The starting design was a nanobody docked against a TRAM domain-containing protein from Haloferacaceae.

Target sequence: MSAPTANKTEAYRRRKKHDARERLQRAAQYNVVIEEEPCESNSGNAKTPIEQVTTFVIPANFSLYRGQSVRVKIVDVGDSHALALAIAVLD

Starting nanobody: QVQLVESGGGLVQPGGSLRLSCAASRSVSTFLYAGWYRQAPGKERESVASHLGNGATYYADSVKGRFTISRDNAKNTVYLQMNSLKPEDTAVYYCTTIPLEDVDDSWGQGTQVTVSS

Predicted structure:
Amino acid sequence: MSAPTANKTEAYRRRKKHDARERLQRAAQYNVVIEEEPCESNSGNAKTPIEQVTTFVIPANFSLYRGQSVRVKIVDVGDSHALALAIAVLD
Amino acid sequence: QVQLVESGGGLVQPGGSLRLSCAASRSVSTFLYAGWYRQAPGKERESVASHLGNGATYYADSVKGRFTISRDNAKNTVYLQMNSLKPEDTAVYYCTTIPLEDVDDSWGQGTQVTVSS
Repeated sequence: MSAPTANKTEAYRRRKKHDARERLQRAAQYNVVIEEEPCESNSGNAKTPIEQVTTFVIPANFSLYRGQSVRVKIVDVGDSHALALAIAVLD
Repeated sequence: QVQLVESGGGLVQPGGSLRLSCAASRSVSTFLYAGWYRQAPGKERESVASHLGNGATYYADSVKGRFTISRDNAKNTVYLQMNSLKPEDTAVYYCTTIPLEDVDDSWGQGTQVTVSS
């Protein structure tokens, strides 16, 4: 009889994810580090999480690379993902 | 300081089609993002379709396969083609966009779409 009590931990994780998603709002800006550079599987966008929400980053006129620090603005928040616009490269 | 004017709404029967237009005071070829949102009475405003400057498009699950966003640079207009309309699509539809030099949460005045027998 050695079942762990992992259900408490899972409930806390779900609550934290829900709270973070409620705080992800249109027009908010974030400084992020690009995790995936633009590629075909992301429809030409970069990708990184913001507040634990999968976020596709529109490159605009920037050449975005993995590991690059970028300021982004949220432009759309959907049920499964968000869209953000790159507005500055921070170096 | 982008002026957006939506048009093309109206009353249509279920299964029908409408094309919404969003005329912009600035060239749509310089938009990094154009989007259509909708709001039904008593509901929150929701994203419907997005068109990015690189050509990528995104759609709400409830409209995929039925709605198509596009832009026409010669007419300086963003469109939403709505096919196979359902009563659940009844809402005021709003256009928004983000030009290269600035971002703004400005909305057009909206255009009413009513899908009813």

Residues are numbered sequentially along each chain, without an antibody numbering scheme. All structures were computed, and each outcome reflects a prediction rather than a measured affinity.

The binder lay mostly across the target's β-strands. In CDR1, Leu32 rested on target Ala60 and Leu85, and Tyr33 on Val75. In CDR2, Leu52 touched Ile58, while Tyr58 hydrogen-bonded to Asn45 and packed against Leu83. In CDR3, Ile98 met Val75 and Asp105 formed a salt bridge with Arg26. Framework Tyr37 and Trp107 also leaned on Arg26, and Tyr37 and Ser47 hydrogen-bonded to target Asp76.

## Trial 1: Y58I/L100D

These mutations replaced Tyr58, the partner of target Asn45 and Leu83, and CDR3's Leu100, which grazed Asn61. The model expected binding to fall. No reliable pose emerged, and the starting design remained the incumbent, or best so far. Isoleucine may cover less surface than a flat ring, but the new charge could also have been responsible.

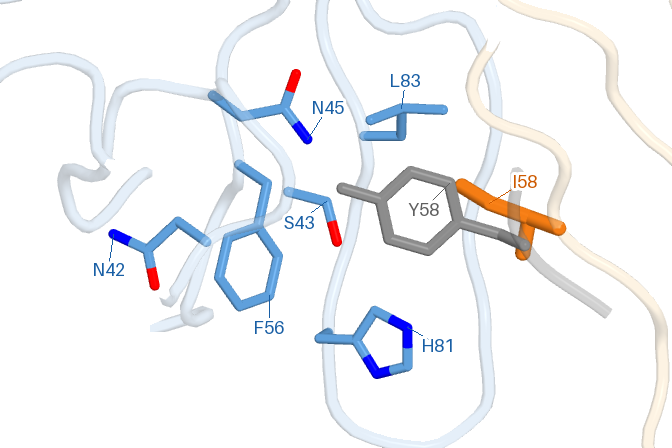
Y58I near target Asn45, Phe56 and Leu83, with the old side chain gray, the new one orange and target residues blue. These views use one predicted model apiece and draw its polar contacts as dashes; the text follows the consensus of the predictions, so the two can differ.

## Trial 2: Y33S/Y58H

Both binder tyrosines were exchanged, Tyr33 from its seat on target Val75 and Tyr58 from Asn45 and Leu83. The pair was predicted to make the nanobody bind far worse. The model could not place it with confidence. Smaller, more polar side chains probably left hydrophobic target surface uncovered.

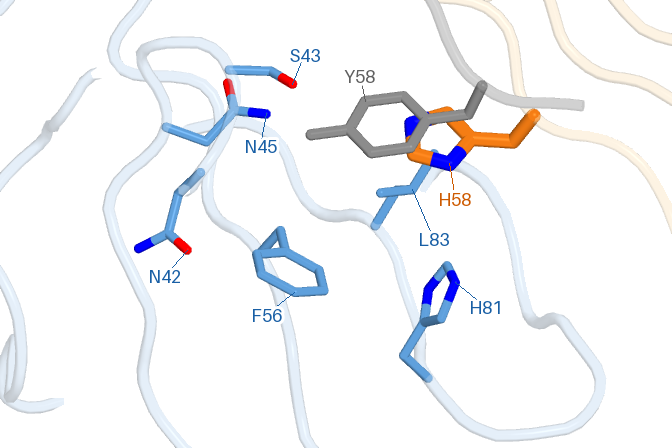
Y58H beside target Asn45, Phe56, His81 and Leu83.

## Trial 3: A56D

Ala56 in CDR2 only brushed target Ser43. With A56D, the binder was expected to hold the target less avidly. Its docking became uncertain. A carboxylate at this edge may have shed water without finding a compensating partner.

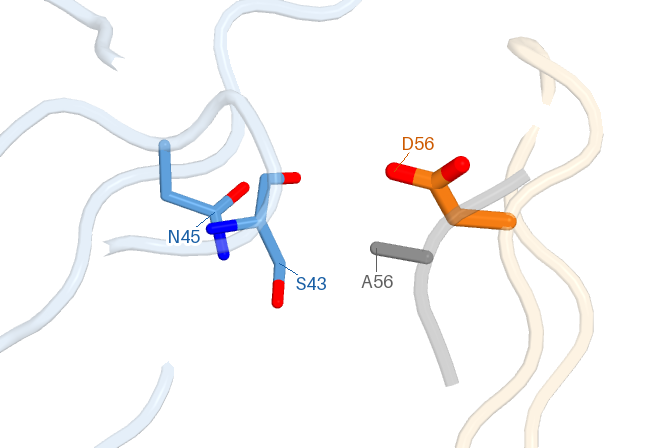
A56D near target Ser43 and Asn45.

## Trial 4: A56E

The same alanine beside target Ser43 became glutamate. Predicted binding fell, again without a dependable pose. Extra reach did not rescue the acid, suggesting that this spot tolerates negative charge or added bulk poorly.

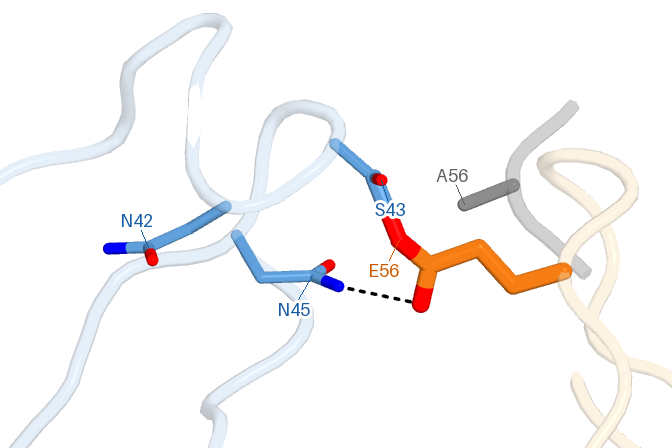
A56E near target Asn42, Ser43 and Asn45.

## Trial 5: Y58N/V103F

Tyr58 gave up its ring at target Asn45 and Leu83, while CDR3's Val103, in light contact with Lys73 and Leu85, acquired one. The result was a worse binder in the model. Phe103 packed against Leu85 and Ile87 and made a backbone hydrogen bond to Lys73, but Asn58 kept no lasting contact. The loss at 58 plausibly outweighed any gain at 103.

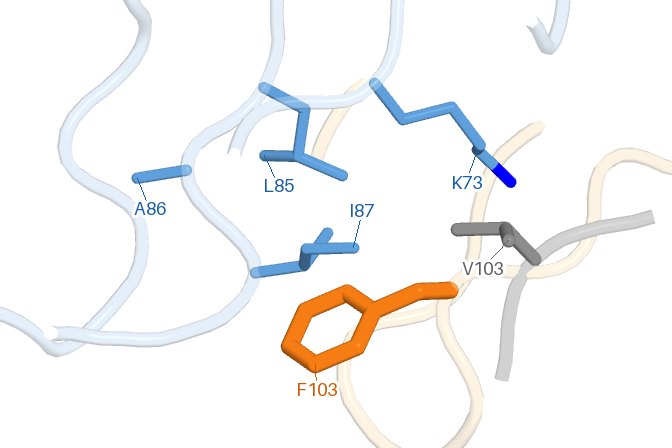
V103F with target Lys73, Leu85 and Ile87.

## Trial 6: Y58L/L100S

Leucine replaced Tyr58 at target Asn45 and Leu83, and serine replaced Leu100 at the fringe of Asn61. The prediction was a less avid binder, with no settled placement. Hydrophobicity alone may not suffice at 58, although this trial, like the first, also removed Leu100.

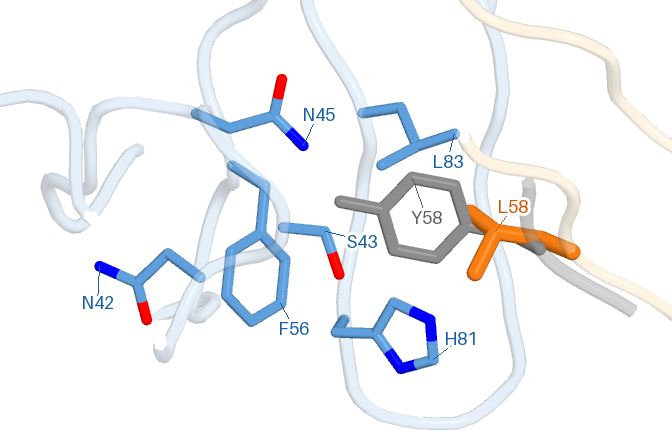
Y58L beside target Asn45, Phe56 and Leu83.

## Trial 7: Y58F/I98V

Tyr58 lost the hydroxyl available to target Asn45, and Ile98, on Val75, was shortened by one carbon. For this pair, the model expected binding to rise, and it became the incumbent. Phe58 nestled against Phe56, His81 and Leu83, while Val98 touched Lys73 and Val75. Binder Glu46 also came near the like-charged Asp79. Ring packing seemed to matter more than the lost hydrogen bond, though neither mutation was tested alone.

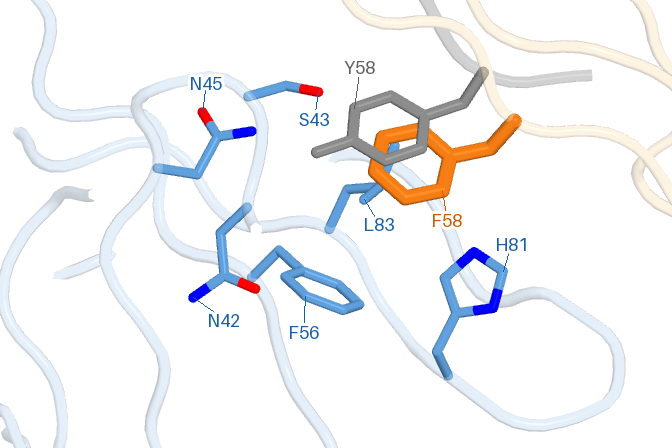
Y58F among target Asn45, Phe56, His81 and Leu83.

## Trial 8: S50R/T96D

Ser50 in CDR2 skimmed target Asp76 and Leu83, and Thr96 in CDR3 hydrogen-bonded to and packed against Arg26. Their replacement made predicted binding far worse and left no credible pose. Each new charge might have paired with a target residue, but arginine may have been too large for its space, and aspartate may have disturbed the arrangement around Arg26.

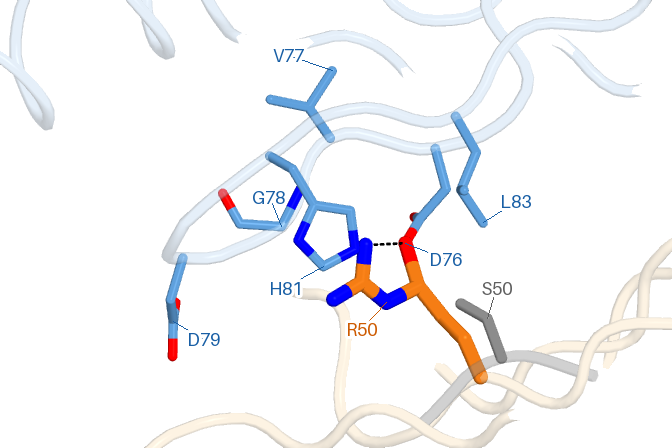
S50R near target Asp76, Asp79, His81 and Leu83.

## Trial 9: E101D

Glu101 in CDR3 had no persistent contact with the target. With E101D, the binder was expected to bind much as before, and the incumbent stayed. Asp101 likewise found no partner, so shortening the acid presumably mattered little.

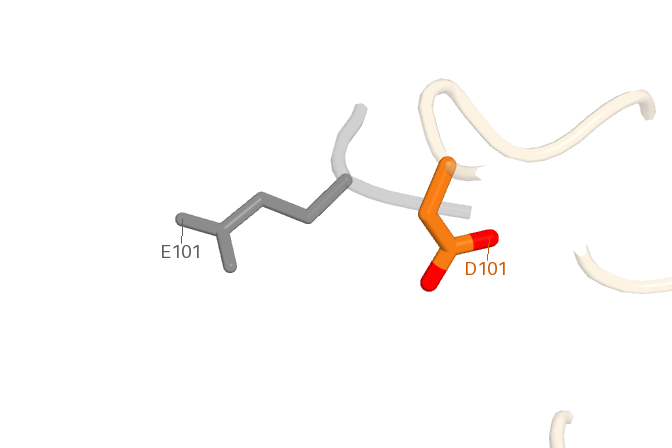
E101D, with the old binder laid onto the new pose and no target residue close enough to draw.

## Trial 10: Y33W/D105I

In the incumbent, Tyr33 hydrogen-bonded to target Arg26 and Asp76 and packed against Val75, Asp76 and Leu83. Asp105 lay against Arg26 in a salt bridge. The model expected binding to fall sharply with these mutations. Trp33 touched Ile58 instead, and Ile105 hardly reached Arg26. Elsewhere, binder Tyr37 lost its packing on Asp76, Asn54 its bond to the Ser43 backbone, and Phe58 its contact with Phe56. Losing both hydroxyl and charge probably unsettled the wider interface.

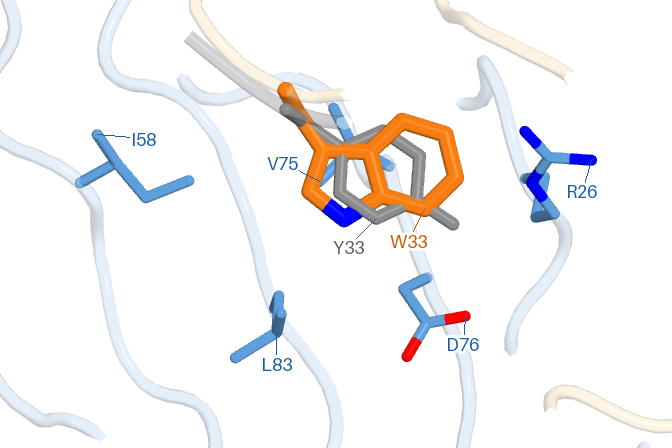
Y33W with target Arg26, Ile58, Val75, Asp76 and Leu83.

## Trial 11: S50R/N54S

Ser50, lightly touching target Asp76 and Leu83, changed alongside CDR2's Asn54, which hydrogen-bonded to Asn45 and the Ser43 backbone. The pair made a far worse binder in the prediction, with no trustworthy pose. Arg50 was shared with trial 8, pointing toward crowding, but the shorter Ser54 may also have broken useful bonds.

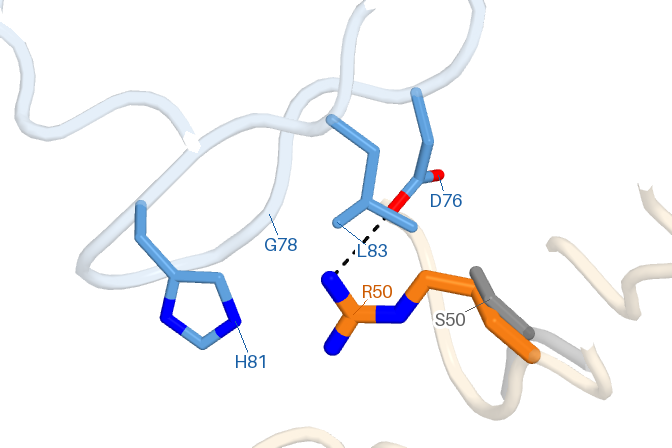
S50R beside target Asp76, Gly78, His81 and Leu83.

## Trial 12: S50H/D105T

Histidine took the place of Ser50 near target Asp76 and Leu83, and threonine that of Asp105, the charged partner of Arg26. The binder was expected to be much less avid, and its position was unresolved. Bulk at 50 and lost charge at 105 were both plausible causes that could not be separated.

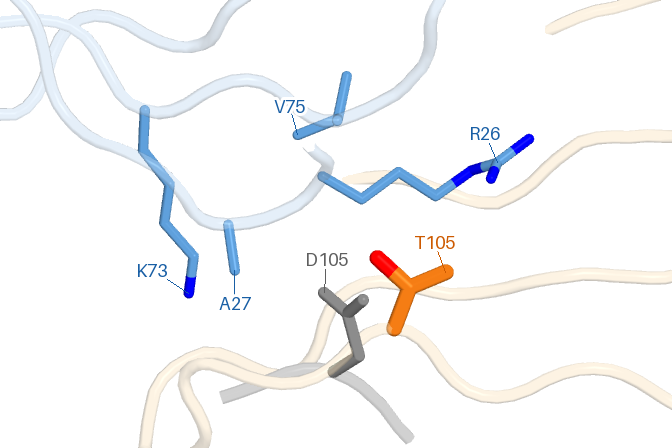
D105T near target Arg26, Lys73 and Val75.

## Trial 13: L32V

Leu32 in CDR1 packed against target Leu85. Predicted binding rose with L32V, which joined Y58F/I98V in the incumbent. Val32 kept the Leu85 contact, while binder Asp104 gained a salt bridge with Lys73 and Thr96 stopped packing on Arg26. The smaller side chain may have let the neighbouring CDR3 settle more favorably.

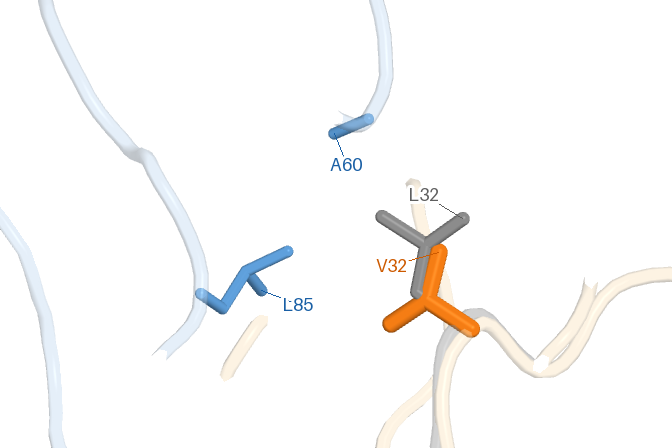
L32V beside target Ala60 and Leu85.

## Trial 14: V98I/D105E

Val98, on target Val75, reverted to isoleucine, and Asp105, paired with Arg26, was lengthened. Together they worsened modelled binding. Ile98 still met Val75, and Glu105 kept the salt bridge but not the packing. Binder Thr96 lost its hydrogen bond to Arg26, and Tyr37 its packing on Asp76. This region appeared sensitive to length even when charge was preserved.

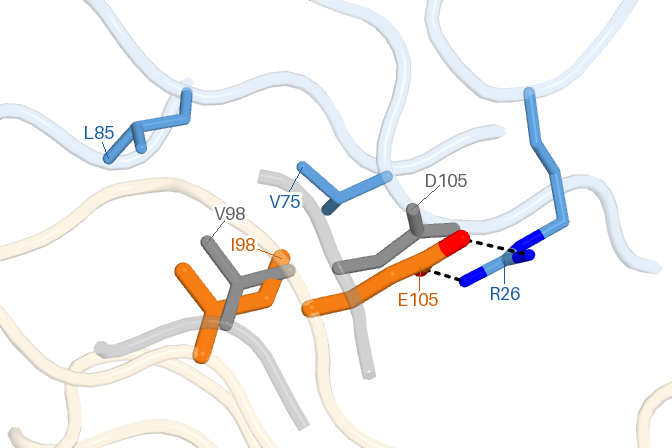
V98I/D105E with target Arg26, Val75 and Leu85.

## Trial 15: V103S

Val103 now packed against target Lys73 and Leu85 and made a backbone hydrogen bond to Lys73. With V103S, the model expected about the same avidity, so the incumbent was retained. Ser103 lost the packing but kept the bond, suggesting that the main chain mattered more here than the side chain.

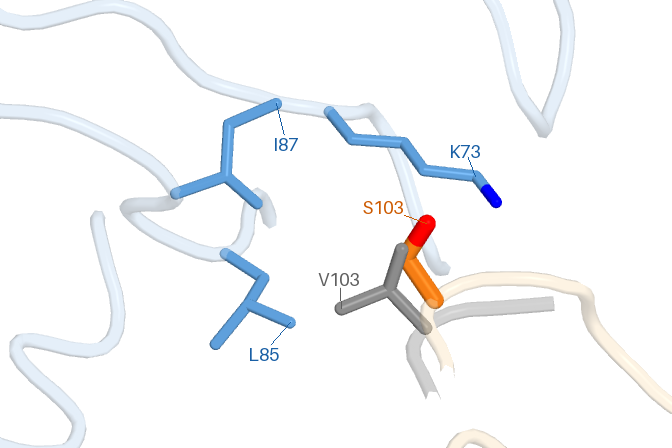
V103S near target Lys73, Leu85 and Ile87.

## Trial 16: L100E

Leu100 rested against target Asn61. For L100E, the model expected binding to fall. Glu100 scarcely touched Asn61, and although binder Val103 reached Ile87 and Glu46 left Asp79, the Asp104 bridge to Lys73 and the Tyr37 packing on Asp76 disappeared. Another acid in an already acidic CDR3 may have shifted the loop.

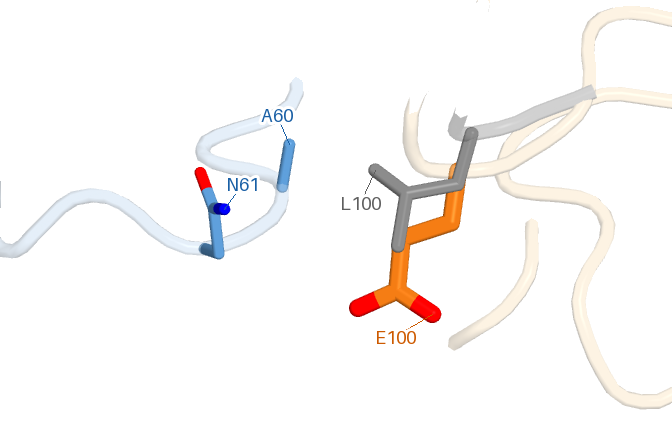
L100E beside target Ala60 and Asn61.

## Trial 17: P99A/E101D

Neither Pro99 nor Glu101 in CDR3 touched the target consistently. The pair was predicted to make the nanobody bind better and was carried forward. Ala99 and Asp101 also stayed clear of the target, so contacts did not explain the gain. Removing proline may have relaxed the loop, since E101D alone had been neutral on an earlier incumbent, but P99A was never isolated.

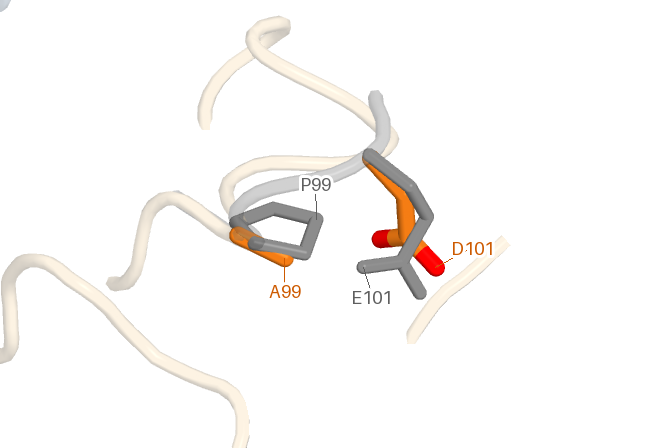
P99A/E101D, with no target residue close enough to draw.

## The final design

The best design carried L32V/Y58F/I98V/P99A/E101D. It was predicted to bind far better than the start, with a confidently modelled interface.

Final nanobody: QVQLVESGGGLVQPGGSLRLSCAASRSVSTFVYAGWYRQAPGKERESVASHLGNGATFYADSVKGRFTISRDNAKNTVYLQMNSLKPEDTAVYYCTTVALDDVDDSWGQGTQVTVSS

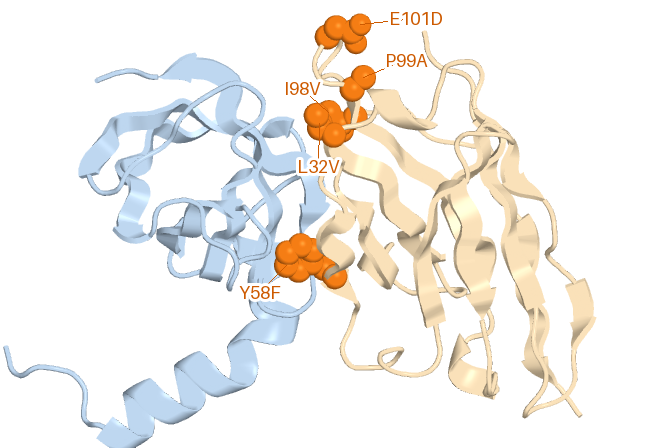
The final complex, with the target pale blue, the binder pale orange and side chains that differ from the start as orange spheres.

## What the target wanted

The predictions favored compact hydrophobic side chains on the target's strands, with binder Val32 on Leu85, Val98 on Val75 and Leu52 on Ile58. They also favored a phenyl ring at 58 against target Phe56, His81 and Leu83, and leucine at 100.

Polar contacts centred on target Asp76, which hydrogen-bonded to binder Tyr33, Tyr37, Ser47 and Ser50, and on Arg26, held by Tyr37, Thr96, Asp105 and Trp107. Binder Asp104 and Glu46 paired with target Lys73 and Arg21, while Asn54 bonded to the Ser43 backbone. Position 103 worked chiefly through its backbone and tolerated serine.

The predictions argued against acids at binder positions 56 and 100. Less directly, because those mutations came in pairs, they discouraged enlarging Ser50, replacing Tyr33 or Asp105, and putting aliphatic or smaller polar residues at 58.